# Exploring a nanobody against an archaeal Rpb5 domain protein

The target is the RNA polymerase subunit H/Rpb5 C-terminal domain-containing protein from a Candidatus Bathyarchaeota archaeon.

Target sequence: MSKEIKKKDVTFEHELMPKHSIIAKKDLEILLKKYHIQPYQLPSILVSDPAVEALEAKPGDVIKVIRKSSTAGEIFAYRYVVED

Starting nanobody, numbered sequentially along the chain: EVQLQESGGGLVQAGGSLRLSCAASGRTGGIDFMGWFRQAPGKEREFVAEIDWSSGSTYYADSVKGRFTISRDNAKNTVYLQMNSLKPEDTAVYYCAAEEGYLERTVYWGQGTQVTVSS

Modelled complex:
Amino acid sequence: MSKEIKKKDVTFEHELMPKHSIIAKKDLEILLKKYHIQPYQLPSILVSDPAVEALEAKPGDVIKVIRKSSTAGEIFAYRYVVED
Amino acid sequence: EVQLQESGGGLVQAGGSLRLSCAASGRTGGIDFMGWFRQAPGKEREFVAEIDWSSGSTYYADSVKGRFTISRDNAKNTVYLQMNSLKPEDTAVYYCAAEEGYLERTVYWGQGTQVTVSS
């Protein structure tokens, strides 16, 4: 693979790969109310995880992961950031 | 697997009202929330309202509380959004959403219906 396609490949891969973001506080509040949970009840992800480091997320943040589905929908997963 | 068809969008004057409908079809038995998101040009899709399909509990974004009302008709697998006191900032494409699952949520989207609020 040519080194010059790195930025284009990253852009294209972002469209095909799961998207990671820190959930906004307002959206987190809605999520927690809908499912009657606290953040620590979500599956964990370590603060040292490369995706967490890339977002500069901190312990206590919730990461939203979005994948495209072949059935014309999207799959949302949530991860609670914890210390190593 | 789940198909969603929105209707009821259009052009309306500020202060006016619209009612959106969304009918679900296909394999709907696992759906536990239905509702609405919206997306204005140049912005990310944002939550508007949802209803818990079994209990009827409702959830609203702060920006629409008191103006919008979500409701359902279980016999028709249809969710409604009554939008009152519309403002120009409510202008967006409104997407019906249906959700199933737990730790990994599948969200099905409708194709969207345009709502335009003129001053």

Every structure and binding effect here is a computed prediction, not a measurement.

## 1. D32N

Q: Is the D32N variant predicted to weaken or strengthen the binder's association with the target?

A: Strengthen it, so it becomes the parent. The substitution removes a negative charge from CDR1, but neither side chain makes steady contact with the target. In CDR3, the binder's L103 shifts from target P43 to L42, and its R105 stops resting against target Y35. These changes don't clearly explain the gain.

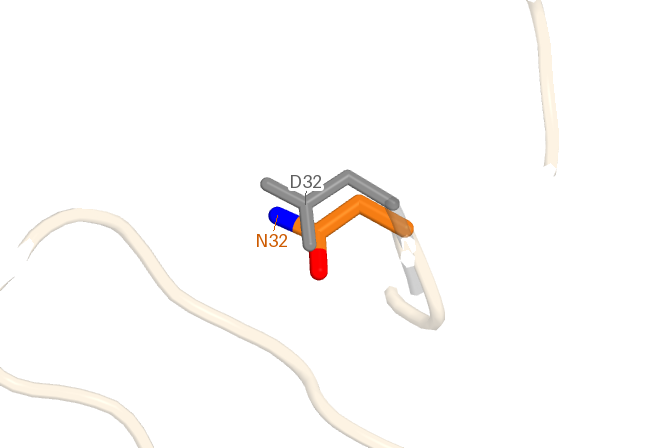
D32N, with no target residue near enough to draw; close-ups show old side chains in gray, new ones in orange and target residues in blue. The close-ups each come from a single predicted structure, whose polar contacts are dashed; the discussion ignores those that don't recur across predictions.

## 2. V107L

Q: How does V107L change modeled binding?

A: It erodes it severely. In the parent, V107 of CDR3 forms a backbone hydrogen bond with target E74 and leans on target F76, both in a strand. The leucine variant has no reliable pose. Its longer side chain may suit this strand pairing less well.

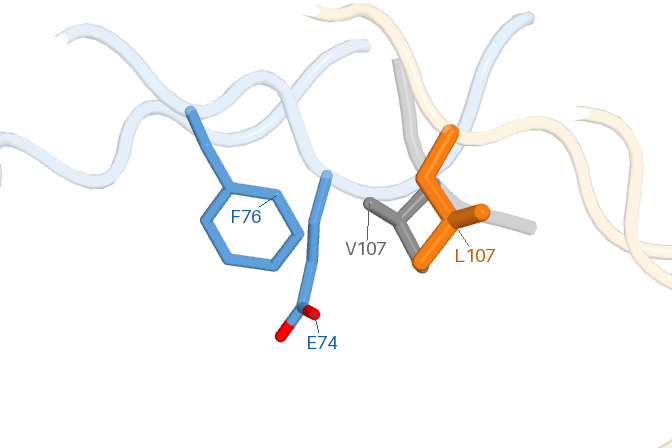
V107L with target E74 and F76.

## 3. Y102P and L103I

Q: Is the Y102P/L103I prediction better, worse or a tie?

A: Far worse. In CDR3, P102 keeps the tyrosine's contact with target Y35 and adds I37, while I103 trades target Y35 and L42 for P43.

Elsewhere, the binder's N32 and E99 gain contacts with target Y35, and its R105 settles against target Y78. But binder E46, F47 and Y59 lose their links to K26, I30 and K33, respectively, on the target's helix. A reshaped loop may pull the binder off that helix, though neither substitution can be singled out.

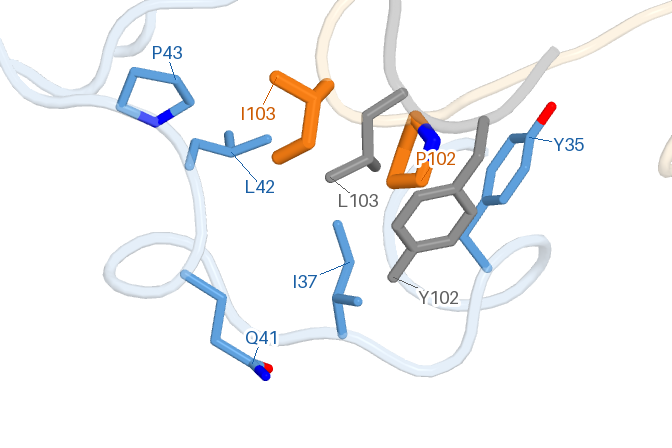
Y102P and L103I with target Y35, I37, Q41, L42 and P43.

## 4. T106D

Q: Going by the prediction, should T106D be avoided?

A: Yes, binding drops sharply. T106 in CDR3 only grazes target E74 and I75, yet the variant has no dependable pose. A negative charge near E74 may be repelled, and aspartate also favors strand geometry less than threonine does.

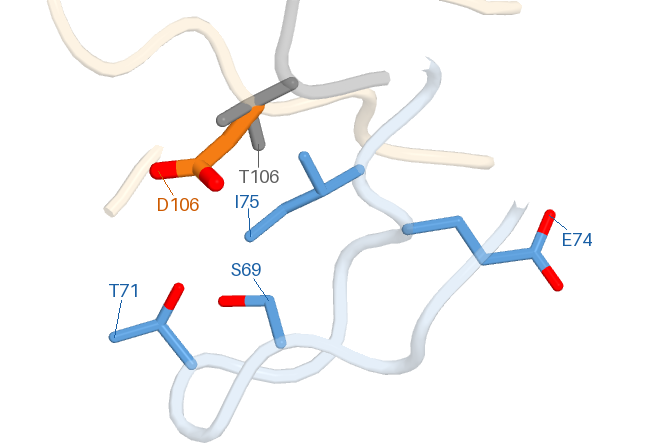
T106D overlaid on the parent's pose, with target S69, T71, E74 and I75.

## 5. F33Y

Q: Is F33Y harmful or helpful in the model?

A: Very harmful, apparently. The ring of F33 in CDR1 lies against target K34 and Y35. Tyrosine adds just a hydroxyl, but the complex can no longer be modeled with confidence. This spot may be closely fitted to phenylalanine.

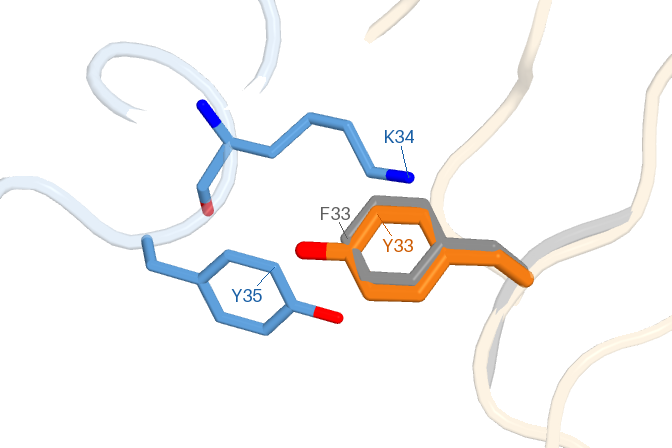
F33Y overlaid on the parent's pose, with target K34 and Y35.

## 6. Y102E

Q: Is Y102E expected to weaken or strengthen the association?

A: Weaken it greatly. The binder's Y102 sits against target Y35, and glutamate yields no trustworthy pose. A flexible, charged side chain is probably a poor substitute for that ring-to-ring contact.

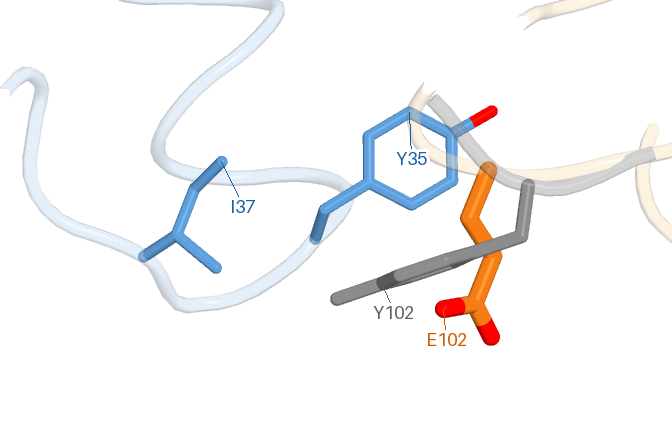
Y102E with target Y35 and I37.

## 7. Y59W and E104Y

Q: Briefly, what do Y59W and E104Y do to predicted binding?

A: They erode it badly. In the parent, Y59 of CDR2 rests on target K33 and K34, while E104 of CDR3 forms a salt bridge with target R67 and touches I75 and A77. The variant has no convincing pose. Tryptophan may be too bulky and tyrosine cannot keep the salt bridge, so either could be responsible.

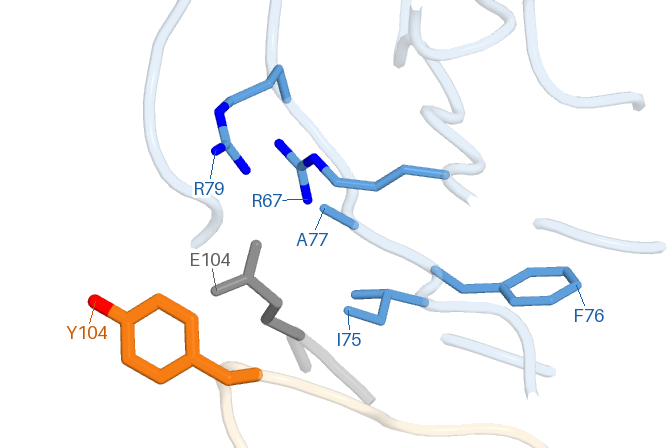
E104Y overlaid on the parent's pose, with target R67, I75, F76, A77 and R79.

## 8. Y102F and T106E

Q: Which tag does the model give Y102F/T106E: better, worse or tie?

A: Worse, by a wide margin, and with no reliable pose. The binder's ring beside target Y35 loses its hydroxyl, and position 106 again brings an acid near target E74. Repulsion would fit both this variant and T106D, but Y102F may contribute too.

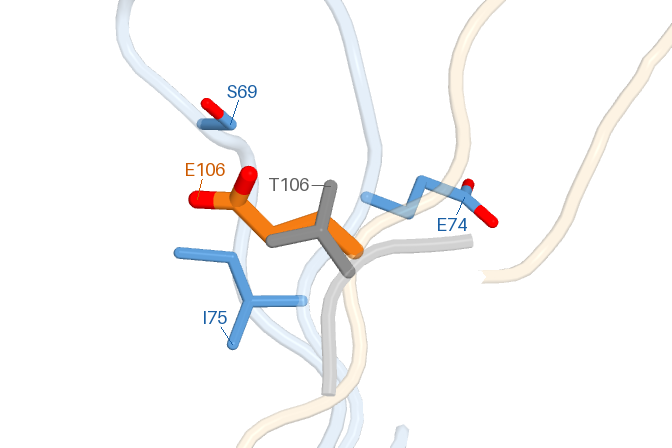
T106E with target S69, E74 and I75.

## 9. Y102L and R105S

Q: Do the predictions argue for avoiding Y102L with R105S?

A: Yes, binding falls steeply. The parent's R105, in CDR3, pairs its backbone with target F76, lies against that residue and hydrogen bonds to target Y78. It also sits near the like-charged target K34.

Serine removes that charge along with most of the side chain, while leucine removes the binder's ring beside target Y35. No credible pose remains, and the two effects can't be separated.

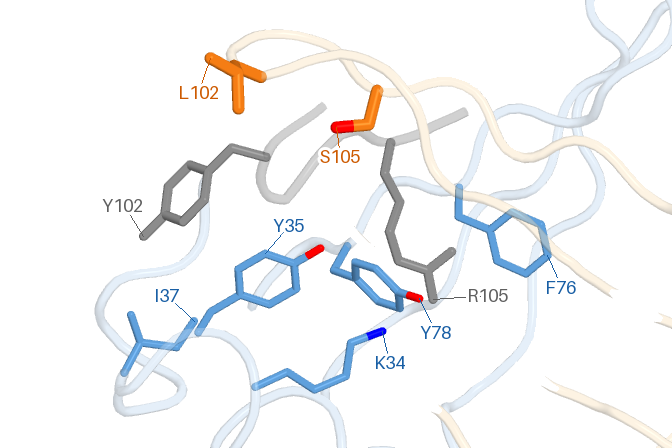
Y102L and R105S overlaid on the parent's pose, with target K34, Y35, I37, F76 and Y78.

## 10. Y59D and Y102F

Q: Is Y59D with Y102F predicted to be harmful or helpful?

A: Strongly harmful, it seems. Aspartate might look like a good partner for target K33 and K34, but the variant has no clear pose. Lysines have long hydrocarbon stems, which the binder's Y59 ring may cover better than a short acid can. Y102F, beside target Y35, could also be the cause.

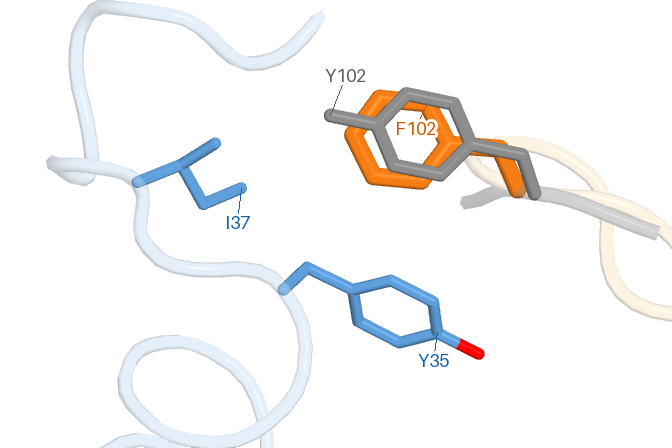
Y102F with target Y35 and I37.

## 11. Y59R and Y108H

Q: Do Y59R and Y108H weaken or strengthen the modeled association?

A: They weaken it drastically, leaving the pose uncertain. Arginine replaces the binder's ring beside target K33 and K34 with a positive charge, which they would plausibly repel. Y108 in CDR3 only brushes target T71 and G73, but a cost from histidine can't be ruled out.

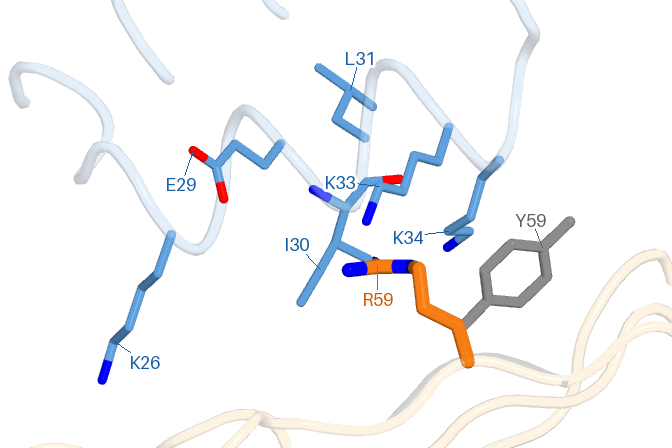
Y59R overlaid on the parent's pose, with nearby target residues including I30, K33 and K34.

## 12. E104G and Y108W

Q: In short, how are E104G and Y108W expected to change binding?

A: They erode it heavily, and no dependable pose emerges. Glycine has no side chain to reach target R67, I75 or A77, and it may loosen CDR3. Tryptophan adds bulk near target T71 and G73. Both variants that remove the binder's E104 fare poorly, though each carries a second substitution.

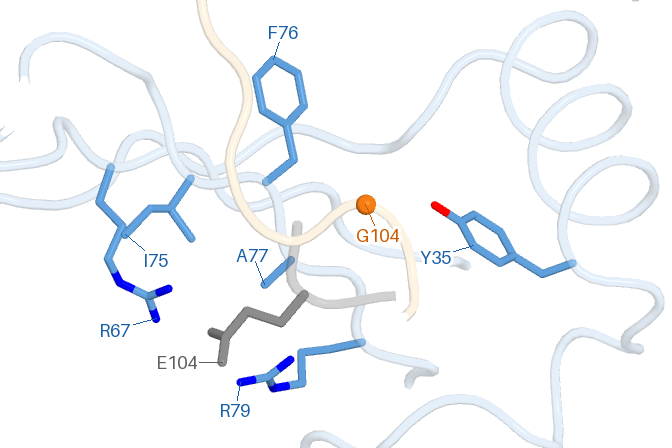
E104G overlaid on the parent's pose, with nearby target residues including R67, I75 and A77.

## 13. Y59F and R105V

Q: Is Y59F/R105V computed to be better, worse or a tie?

A: Better, and both substitutions join D32N in the new parent. The binder's F59 still covers target K33 and K34, so that contact needs no hydroxyl. Its V105 keeps the backbone hydrogen bond with target F76, but gives up arginine's side-chain contacts with F76 and Y78. The like-charge encounter with target K34 disappears too. Binder L103 gains a backbone hydrogen bond to target Y35 and leaves L42.

Less repulsion and valine's preference for strands could explain the gain, but neither substitution is tested alone.

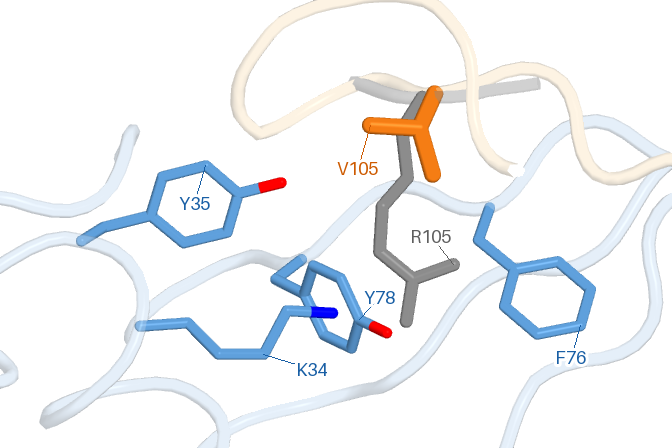
R105V with target K34, Y35, F76 and Y78.

## 14. F33V

Q: According to the model, should F33V be avoided?

A: Yes, binding drops a long way, and there is no convincing pose. Valine is nonpolar but probably too short to span target K34 and Y35 as the binder's F33 does. Together with F33Y, this suggests the spot is particular about shape.

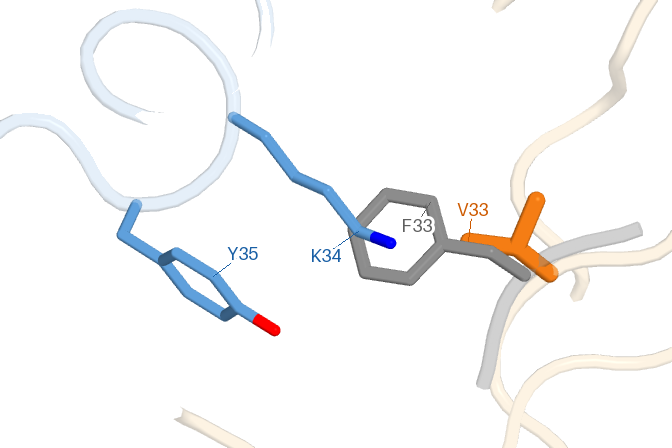
F33V with target K34 and Y35.

## 15. V107L

Q: On the current parent, is V107L predicted to be harmful or helpful?

A: Very harmful again, apparently. This time there is a pose, and the binder's L107 keeps valine's backbone bond with target E74 and its contact with F76. Binder L103 loses its backbone hydrogen bond to target Y35, while binder K65 moves away from the like-charged target K33. Leucine may subtly shift CDR3, but the contacts don't explain so large a drop.

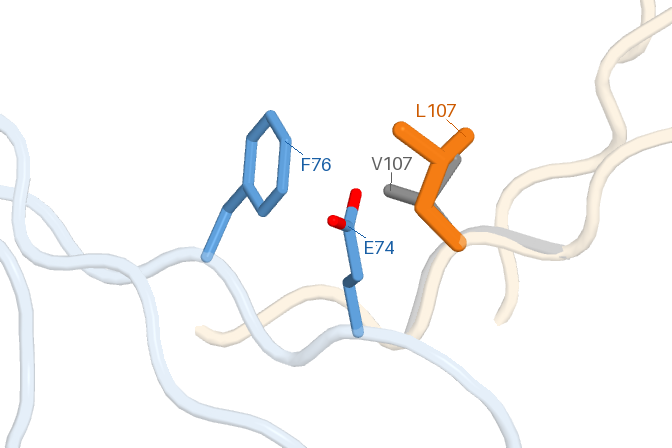
V107L with target E74 and F76.

## 16. E50Q and F59Y

Q: Are E50Q and F59Y predicted to weaken or strengthen the association?

A: Weaken it greatly, with no reliable pose. E50 in CDR2 forms a salt bridge with target K34, which neutral glutamine cannot do. F59Y restores the binder's original tyrosine beside target K33 and K34. Earlier parents accommodate that tyrosine, so the lost charge is the likelier cause, though it isn't isolated.

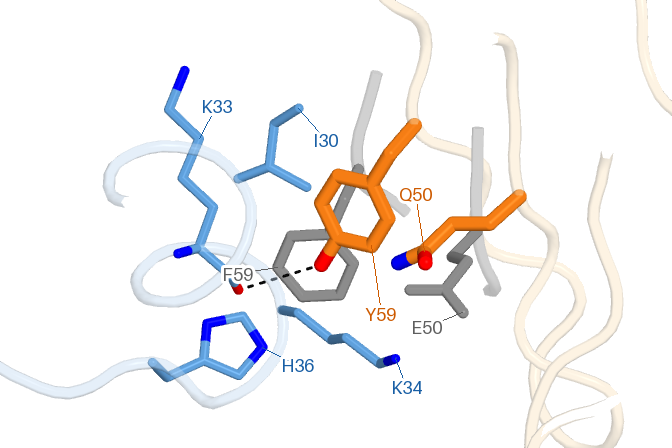
E50Q and F59Y with target I30, K33, K34 and H36.

## The best design

Variant 13, carrying D32N, Y59F and R105V, is the best overall. Its predicted binding is far better than the starting design's, and its modeled interface is moderately confident.

Final sequence: EVQLQESGGGLVQAGGSLRLSCAASGRTGGINFMGWFRQAPGKEREFVAEIDWSSGSTFYADSVKGRFTISRDNAKNTVYLQMNSLKPEDTAVYYCAAEEGYLEVTVYWGQGTQVTVSS

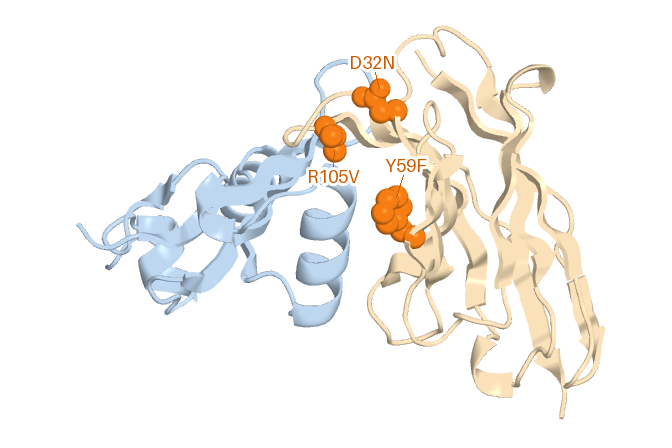
The final complex, with the target in pale blue, the binder in pale orange and the side chains that differ from the start as orange spheres.

## What this target wants

Along the target's helix, the predictions favor a mix of rings and acids. Binder F33 and F59 cover target K33, K34 and Y35 between them, and binder F47 meets target I30. The binder's E50 and E99 pair with target K34, and its E46 with target K26. Binder Y102 and L103 complete the contacts around target Y35.

Along the target's strand, they favor backbone pairing through compact, branched residues, with binder V105 bonding to target F76 and V107 to target E74. The binder's E104 supplies an acid for target R67, its Y108 rests on target A72, and its W109 hydrogen bonds to target E74. Away from the contacts, asparagine is favored over aspartate at binder position 32.

The clearest binder substitutions to avoid, each computed alone, are F33Y, F33V, Y102E, T106D and V107L. Paired substitutions add more tentative warnings: the predictions favor keeping the acids at 50 and 104, tyrosine at 102 and 108, and a modest, uncharged ring at 59.